The starting design is a nanobody of 115 residues, modelled against the strands and neighbouring loops of a DUF2283 domain-containing protein from Bacillus. All structures here are computed, and each outcome reflects a predicted score for the interface, not a measured affinity.

Target sequence: MKNRITFDKTANFGYIYVFNKKYKYQIKETEELEANELIALDIDRENKIVGLEVFGEEAIYIKNNEISQMYKQIDGSYYFLLVDKPVKSSSIFLGIEFLFENEDYTNFIGYKILDNEKYKKEHLN

Starting nanobody: QLQLVESGGGLVQAGGSMRLSCAASRNISSDRVGWHRQAPGKQRELVAKIRGDKTFYADSVKGRFTISRDNTKNTVYLQMNSLKVEDTAVYYCAAWEFGGLGIYWGQGTQVTVSS

Co-folded model of the target and the binder:
Amino acid sequence: MKNRITFDKTANFGYIYVFNKKYKYQIKETEELEANELIALDIDRENKIVGLEVFGEEAIYIKNNEISQMYKQIDGSYYFLLVDKPVKSSSIFLGIEFLFENEDYTNFIGYKILDNEKYKKEHLN
Amino acid sequence: QLQLVESGGGLVQAGGSMRLSCAASRNISSDRVGWHRQAPGKQRELVAKIRGDKTFYADSVKGRFTISRDNTKNTVYLQMNSLKVEDTAVYYCAAWEFGGLGIYWGQGTQVTVSS
């Protein structure tokens, strides 16, 4: 299994691949998440988020992560979760809801897929 | 291949100012360019970054540091004002187009703030 999550210890930098290898894409740009600019989103030419760049303190839950399955389905929705903690805030961008442990959009927990047309299930796990 | 060369570091008294420069070997107007720093015994942290008109600053430097660039010189600057002893670190320039394609780093320049 190829790692869907990588962590560069020197740069204190995590990367999360949103799609499995079946989905082919070309990245056109990167946009910082408005709610928390330590998270940036690699966006492909079809305006789908294909990867997350996670810097510094927001990568705290990434560096020791051992995920056997990328997404879990909870009440009909696909979730990527780094930790099992309550969500106190969230931010939506391009069909994904980004989840945070604190009310000020810090301590990134993971995300929920909202747009099943942009993020088709055959490309997730 | 992208090469990045930092300059402008040195010794400065607390409360002082200093400007760092990062010269790139090619046009970087489309890249994200940032300054990171690493204090002794600590992990490297993002200090500031710029892409187009958008800037980001770490909370510890907001209001004191300003990132800017001159695309005609392929150079990015970090203006550091009201320096504190806690700002002492090696400062690295970084450039990247997309995180999935990797990050190019400079060799670093030492900034030492004395009390």
């Amino acid at each position: 299994m190829k790692n869907r999550i990588t962590f560069d210890k020197t740069a204190n930098f995590g990367y999360i691949y949103v799609f499995n290898k079946k989905y082919k894409y070309q990245i056109k740009e990167t946009e910082e998440l408005e709610a928390n600019e330590l998270i940036a989103l690699d966006i492909d030419r079809e305006n789908k988020i294909v990867g997350l760049e996670v810097f510094g303190e927001e990568a705290i839950y990434i560096k020791n992560n051992e995920i056997s399955q990328m997404y879990k389905q909870i009440d009909g929705s696909y979730y990527f979760l780094l930790v099992d903690k309550p969500v106190k805030s969230s931010s939506i961008f391009l069909g994904i809801e980004f989840l945070f442990e604190n009310e000020d959009y810090t301590n990134f927990i993971g995300y929920k897929i909202l747009d099943n047309e942009k993020y088709k299930k055959e490309h997730l796990n | 291949q992208l090469q990045l060369v930092e300059s402008g570091g040195g010794l400065v008294q607390a409360g002082g100012s200093m400007r760092l420069s990062c010269a790139a070997s090619r046009n970087i107007s489309s890249d994200r360019v940032g300054w990171h720093r690493q204090a002794p015994g600590k992990q490297r942290e993002l200090v500031a970054k710029i892409r187009g008109d958008k800037t980001f600053y770490a909370d510890s430097v907001k209001g004191r540091f300003t990132i800017s660039r001159d695309n005609t010189k392929n150079t990015v600057y970090l203006q550091m004002n009201s320096l504190k002893v806690e700002d002492t670190a090696v400062y690295y320039c970084a450039a990247w187009e997309f995180g999935g394609l990797g990050i190019y780093w400079g060799q670093g320049t030492q900034v030492t703030v004395s009390s």

Residues are numbered sequentially along each chain, not by an antibody scheme. The binder's first two complementarity-determining loops, CDR1 and CDR2, face an acidic surface: Arg32, Lys49, Arg51 and Lys54 form salt bridges among target Glu31, Glu32 and Glu53, while Phe56 lies against a target loop. In CDR3, Trp96 and Ile103 meet target Phe55 and Phe13 respectively, and Phe98 reaches target Ile27. Framework Trp105 rests on target Ala11. Each mutant is made from, and compared with, the best design so far, called the parent.

## Phe56Asn

The edit Phe56Asn puts a small amide in place of the CDR2 ring that rests on target Glu37 and Leu38. Predicted binding is weaker. The mutant cannot be placed reliably on the target, so its contacts are unknown, but asparagine probably covers this loop less well than a broad ring.

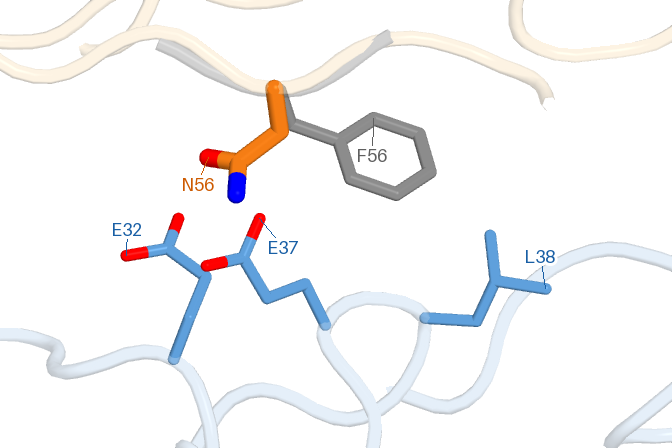
Phe56Asn is laid onto the parent's pose near target Glu32, Glu37 and Leu38, with the old side chain gray, the new one orange and target residues blue. Here and below, any dashes link polar atoms that lie close in one sampled model; the description keeps to bonds found in a majority of the models.

## Arg32Lys

In CDR1, Arg32Lys keeps the charge of a residue that leans on target Thr30 and pairs with target Glu53. The edit is predicted to destabilize the complex. No dependable binding geometry emerges, although the result suggests that positive charge alone does not satisfy this position.

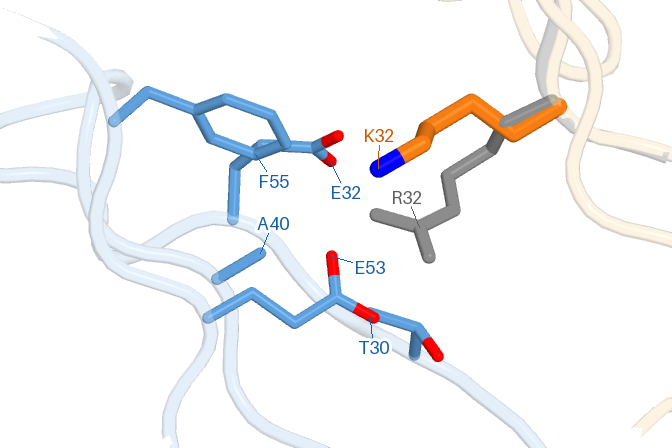
Arg32Lys is overlaid on the parent's pose among target Thr30, Glu32, Ala40, Glu53 and Phe55.

## Phe98Pro

Phe98Pro replaces a CDR3 ring lying along target Ile27, Lys28 and Glu29. Computed binding goes up, and the mutant becomes the parent. Pro98 touches only target Ile27, but binder Gly99 gains a backbone hydrogen bond to target Asp42, and binder Trp96 meets target Phe13 while losing its hydrogen bond to target Glu53. Binder Lys49 also loses some packing. Proline restricts the backbone and may hold the loop in a better-fitting shape.

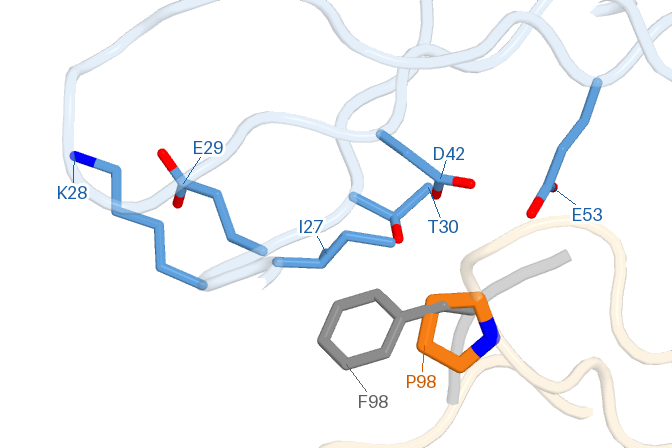
Phe98Pro is shown with target Ile27, Lys28, Glu29, Asp42 and Glu53.

## Gly99Val

Gly99Val adds a branched side chain where the CDR3 backbone bonds to target Asp42. Predicted binding is far weaker, and the nanobody has no well-defined placement. Glycine can adopt backbone angles that strain other residues, and the loop may depend on that freedom.

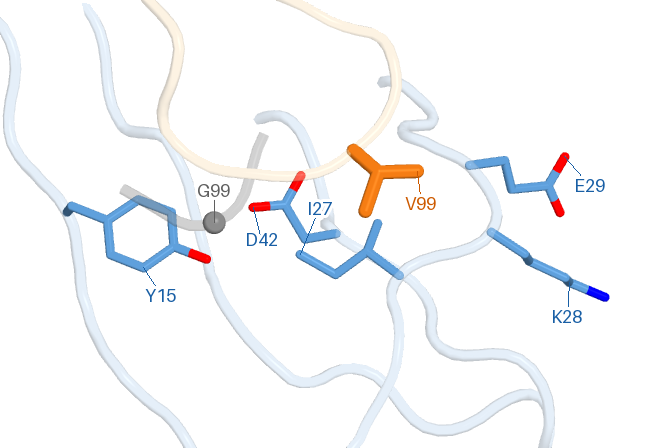
Gly99Val is superimposed on the parent's pose near target Tyr15, Ile27 and Asp42.

## Lys54Arg

Lys54Arg exchanges one basic residue for another at a CDR2 position that only grazes target Glu32 in this parent. Computed binding is essentially unchanged, so lysine stays. Arg54 forms a salt bridge with target Glu37, but the attraction may do little more than repay the cost of taking water from both charges.

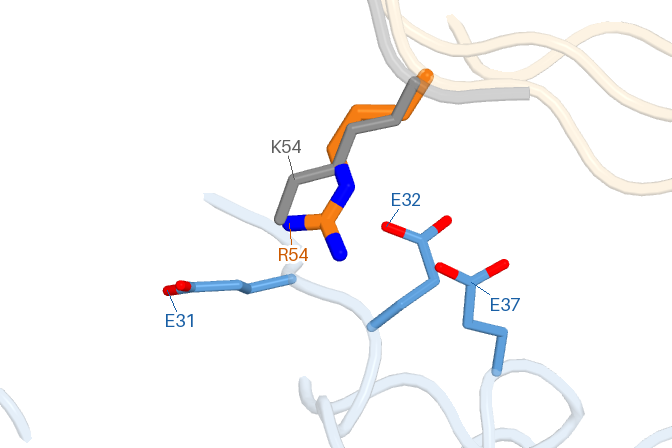
Lys54Arg appears beside target Glu31, Glu32 and Glu37.

## Gly99Ser

Gly99Ser places a small polar side chain on the residue whose backbone bonds to target Asp42. The edit is predicted to weaken binding greatly. The modelled arrangement is too uncertain to assign contacts. Since small serine, like valine, is very costly, backbone conformation seems a likelier cause than bulk alone.

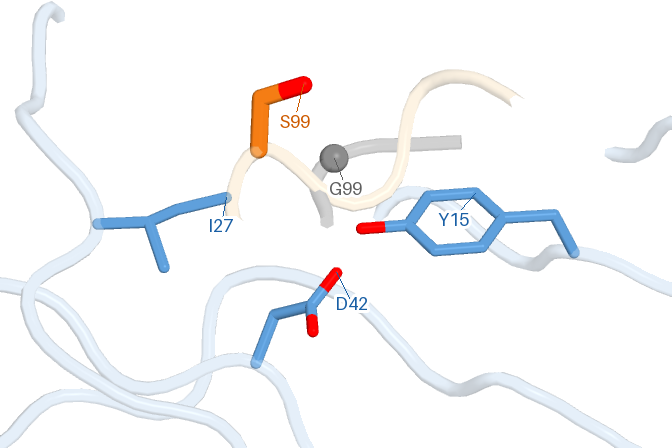
Gly99Ser is drawn with target Tyr15, Ile27 and Asp42.

## Thr55His

In CDR2, Thr55His alters a residue that just brushes target Glu37. Mutant and parent are about level by the score, and the edit is not carried forward. Histidine makes the same marginal contact, suggesting that this side chain contributes little to the interface.

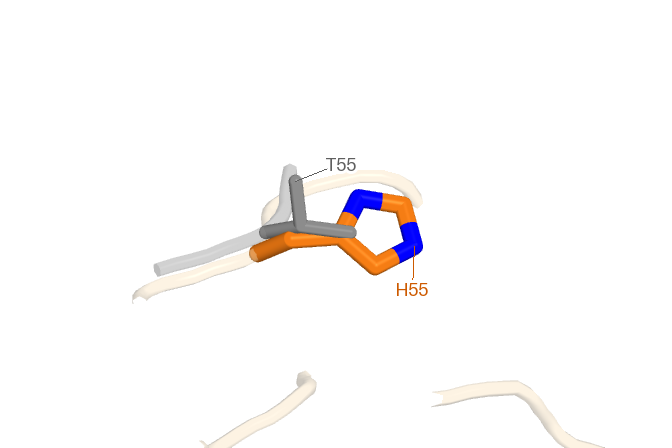
Thr55His is shown with no target residue near enough to be drawn.

## Gly100Ser

Gly100Ser modifies a CDR3 glycine in light contact with target Tyr15, Tyr17 and Asp42. Computed binding goes down. Serine still skims both tyrosines but leaves the aspartate, while binder Arg32 and Lys54 gain salt bridges to target Asp42 and Glu31 respectively. These contacts do not explain the decline, which may reflect another backbone preference for glycine.

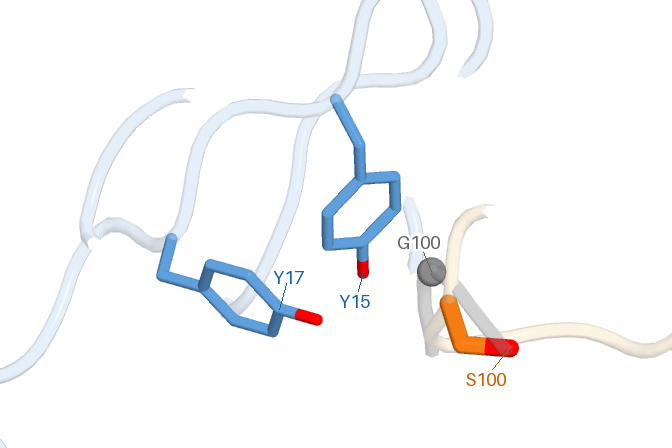
Gly100Ser sits beside target Tyr15 and Tyr17.

## Lys49Gly

Lys49Gly removes a CDR2 side chain that forms a salt bridge with target Glu32. Predicted binding holds about steady, and the parent is retained. Gly49 has no lasting contact, but its neighbours rearrange: binder Arg51 takes over target Glu53 from Arg32, which shifts from target Thr30 to target Phe55. Such exchanges may compensate for the missing bridge.

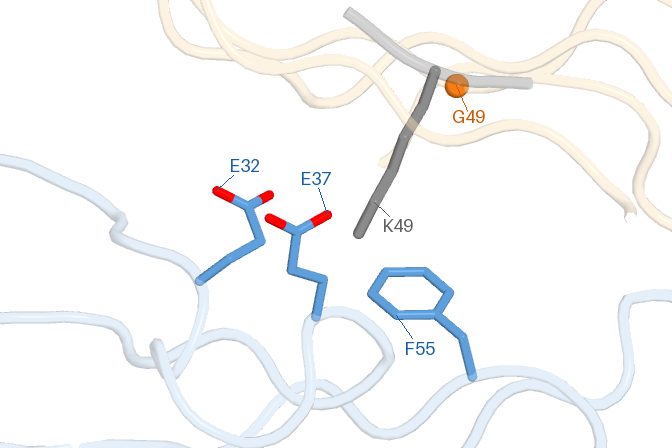
Lys49Gly is shown with target Glu32, Glu37 and Phe55.

## Arg51Asn

Arg51Asn shortens and neutralizes a CDR2 residue that lies against target Thr30, hydrogen bonds to its backbone and pairs with target Glu32. The edit is predicted to stabilize the complex and is carried forward. Asparagine keeps the backbone bond without the salt bridge, and binder Lys49 regains packing against target Glu32. The hydrogen bond appears to be the useful interaction, and a shorter side chain may supply it with less loss of freedom.

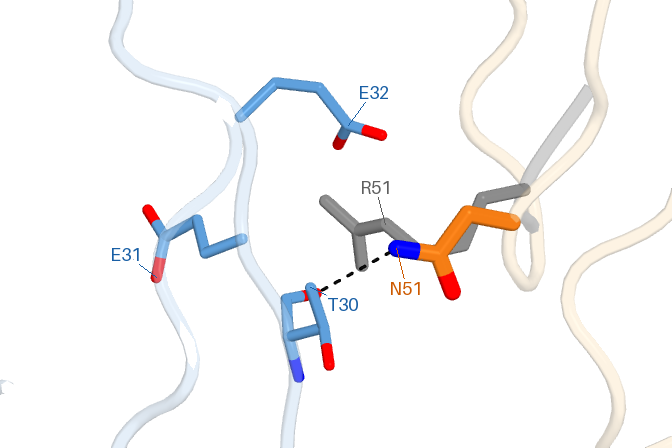
Arg51Asn faces target Thr30, Glu31 and Glu32.

## Phe56Arg

Phe56Arg brings a positive charge to the position covering target Glu37 and Leu38. The mutant is inferior by the score. Arginine pairs with the glutamate and still touches the leucine, but packing is lost between binder Leu46 and target Phe55, and between binder Lys49 and target Glu32. A salt bridge apparently cannot replace the aromatic face.

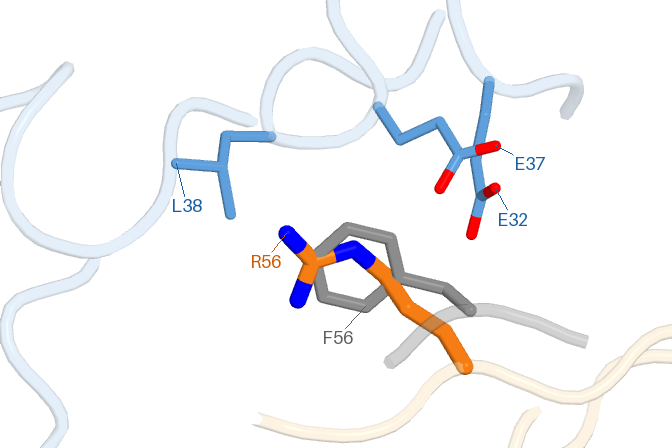
Phe56Arg is drawn against target Glu32, Glu37 and Leu38.

## Asn51Asp

Asn51Asp turns the amide that bonds to the backbone of target Thr30 into a similarly sized carboxylate. Predicted binding is weaker. Asp51 hardly reaches that threonine, although binder Arg32 and Lys54 now hydrogen bond to it. A carboxylate cannot donate a hydrogen bond, and it is probably also repelled by target Glu32.

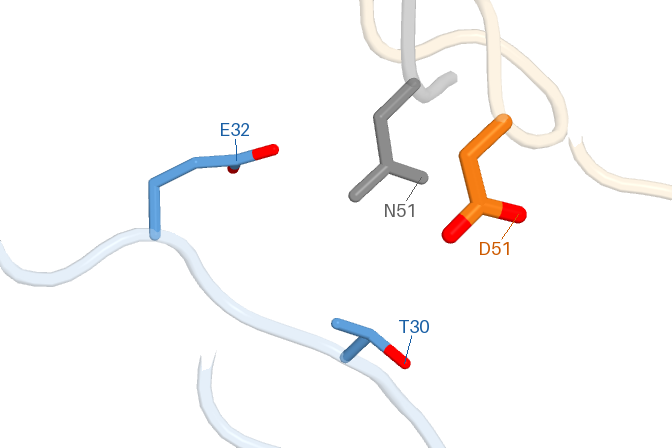
Asn51Asp appears next to target Thr30 and Glu32.

## Phe56Gly

Phe56Gly strips away the side chain resting on target Glu37 and Leu38. This is predicted to weaken binding. Glycine retains only a faint contact with the glutamate and none with the leucine, so lost packing is the likely cause.

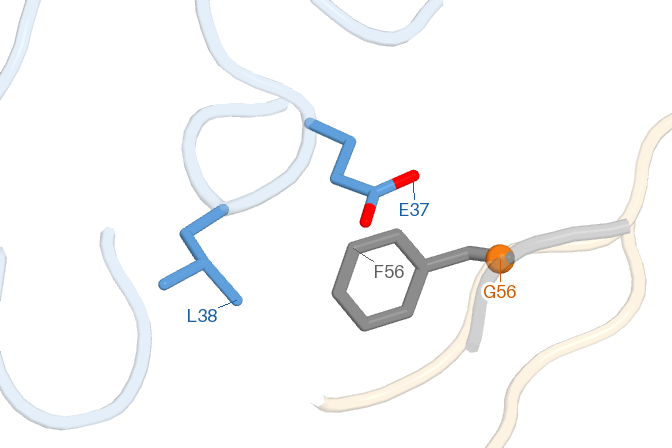
Phe56Gly is shown beside target Glu37 and Leu38.

## Arg32Ile

Arg32Ile substitutes a branched hydrocarbon for the arginine that touches target Thr30 and forms a salt bridge with target Glu53. Predicted binding is stronger, making this mutant the parent. Isoleucine fits against both target Thr30 and Phe55. Binder Lys49 replaces binder Leu46 against that phenylalanine and bonds to the backbone of target Glu37, while binder Asn51 takes over its packing on target Glu32. Despite the surrounding acids, this spot seems to favor nonpolar bulk over charge.

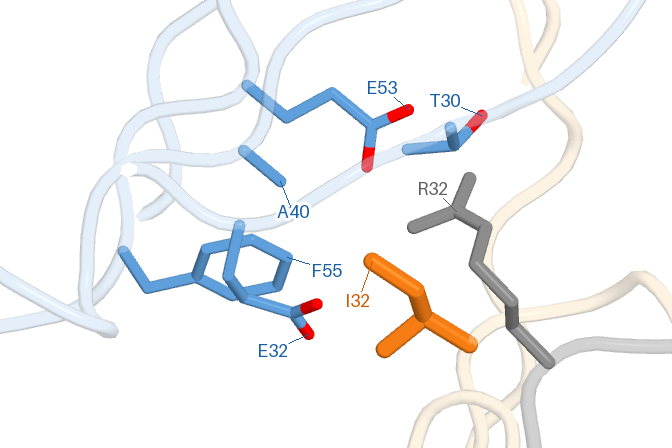
Arg32Ile lies among target Thr30, Glu32, Ala40, Glu53 and Phe55.

## Ile32Ala

Ile32Ala trims the side chain touching target Thr30 and Phe55 to a methyl group. Computed binding goes down sharply. Alanine makes no persistent contact, and binder Asn51 loses its hydrogen bonds to target Thr30 and Glu32. Isoleucine thus appears both to fill space and to support the adjacent polar interactions.

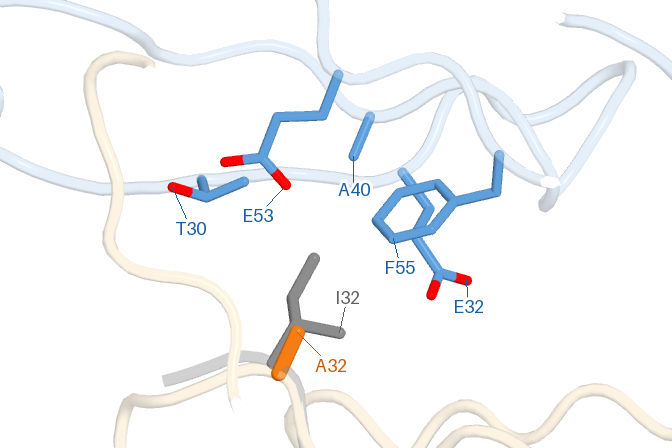
Ile32Ala is drawn with target Thr30, Glu32, Ala40, Glu53 and Phe55.

## Phe56Ile

Phe56Ile puts an aliphatic side chain in place of the ring, which in this parent rests on target Leu38. The mutant is far inferior by the score. Isoleucine contacts target Glu37 instead. Hydrophobicity alone seems insufficient, and branching near the backbone may fit poorly, though the contacts do not account for the size of the loss.

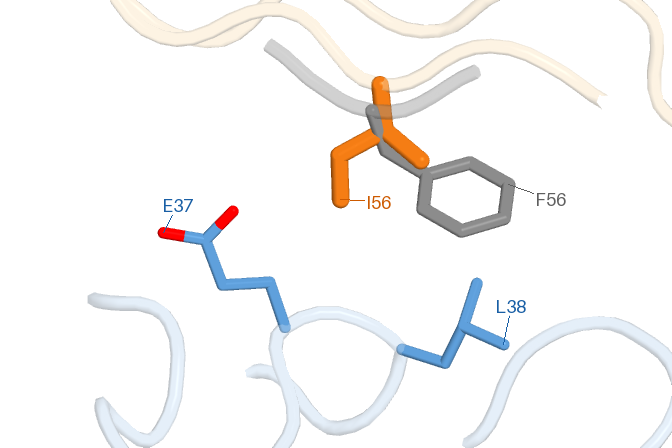
Phe56Ile faces target Glu37 and Leu38.

## Phe56Tyr

Phe56Tyr adds a hydroxyl to the ring lying on target Leu38. Predicted binding is about the same, and phenylalanine is kept. Tyrosine preserves the leucine contact. As the only tolerated replacement among those tried here, it points to a preference for a flat aromatic ring.

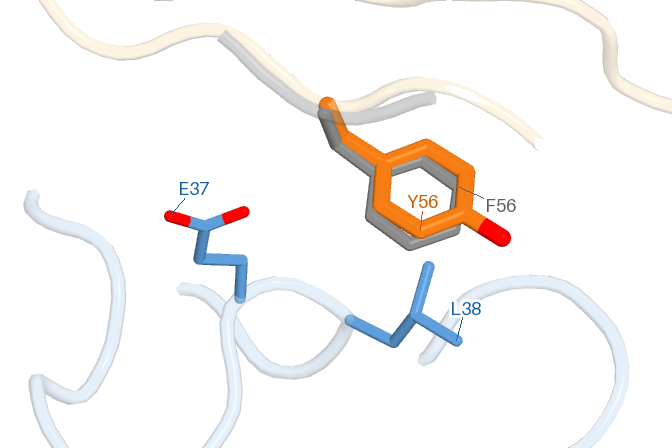
Phe56Tyr appears with target Glu37 and Leu38.

## Trp96Phe

In CDR3, Trp96Phe reduces the size of an aromatic residue that contacts target Phe13 and Phe55. The edit is predicted to strengthen binding and enters the parent. Phe96 keeps both partners and adds target Ala11. The smaller ring probably settles more easily into this nonpolar patch, where tryptophan has already lost its hydrogen bond to target Glu53.

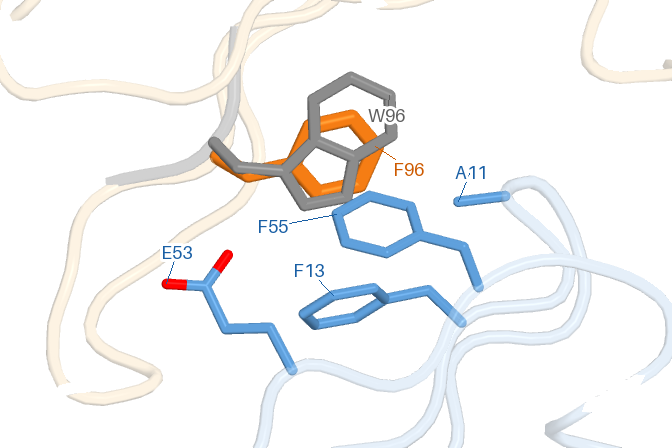
Trp96Phe is shown among target Ala11, Phe13, Glu53 and Phe55.

## Gly99Leu

Gly99Leu attaches a large nonpolar side chain where the binder's backbone bonds to target Asp42. Computed binding goes down. Leucine keeps that bond, adds a backbone bond to target Tyr17 and contacts target Tyr25, Ile27 and Asp42, while binder Gly100 loses its own bond to target Tyr17. The added packing may only partly offset the cost of replacing glycine in this loop.

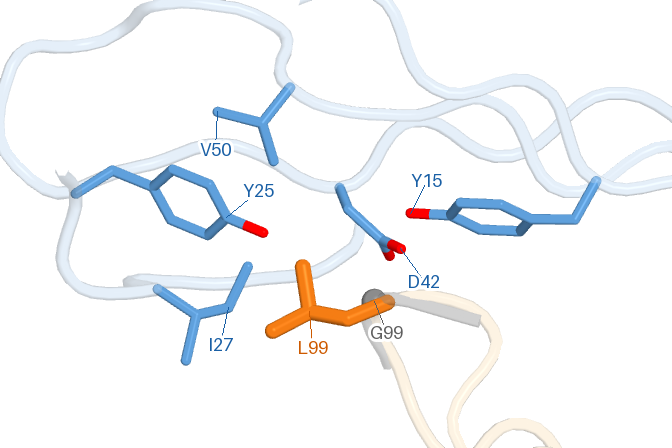
Gly99Leu is drawn with target Tyr15, Tyr25, Ile27, Asp42 and Val50.

## The final design and the target's preferences

The best design combines Arg32Ile, Arg51Asn, Trp96Phe and Phe98Pro. Its interface is modelled with confidence, and its predicted binding is far stronger than that of the starting design.

Final nanobody: QLQLVESGGGLVQAGGSMRLSCAASRNISSDIVGWHRQAPGKQRELVAKINGDKTFYADSVKGRFTISRDNTKNTVYLQMNSLKVEDTAVYYCAAFEPGGLGIYWGQGTQVTVSS

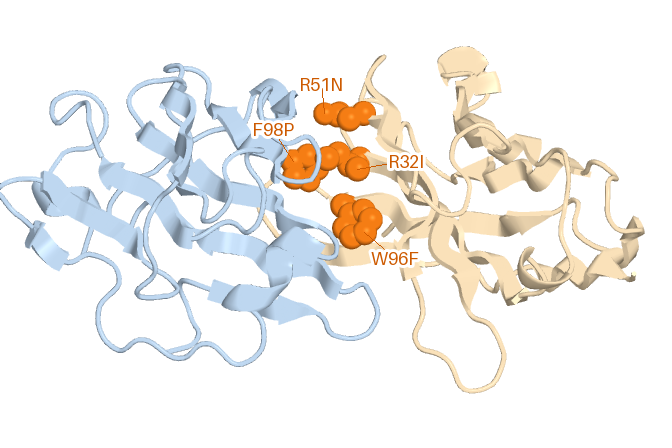
The whole final complex shows the target in pale blue and the binder in pale orange, with side chains that differ from the start as orange spheres.

The predictions favor a nonpolar core around target Phe13 and Phe55, supplied by isoleucine at binder position 32 and phenylalanine at 96, with Ile103 and Trp105 alongside. Binder position 56 does best with phenylalanine or tyrosine against target Leu38, and position 51 with a short, neutral hydrogen-bond donor for the backbone of target Thr30. In CDR3, the preferred pattern is Pro98 followed by Gly99 and Gly100, the two glycines bonding through their backbones to target Asp42 and Tyr17. Binder positions 49, 54 and 55 each tolerate the one substitution tried.

The predictions disfavor alanine or lysine at binder position 32, an acid at 51, nonaromatic residues at 56 and added side chains at 99 or 100. Although the site is acidic, extra salt bridges are no guarantee of stronger computed binding, which appears to depend more on close packing and backbone hydrogen bonds.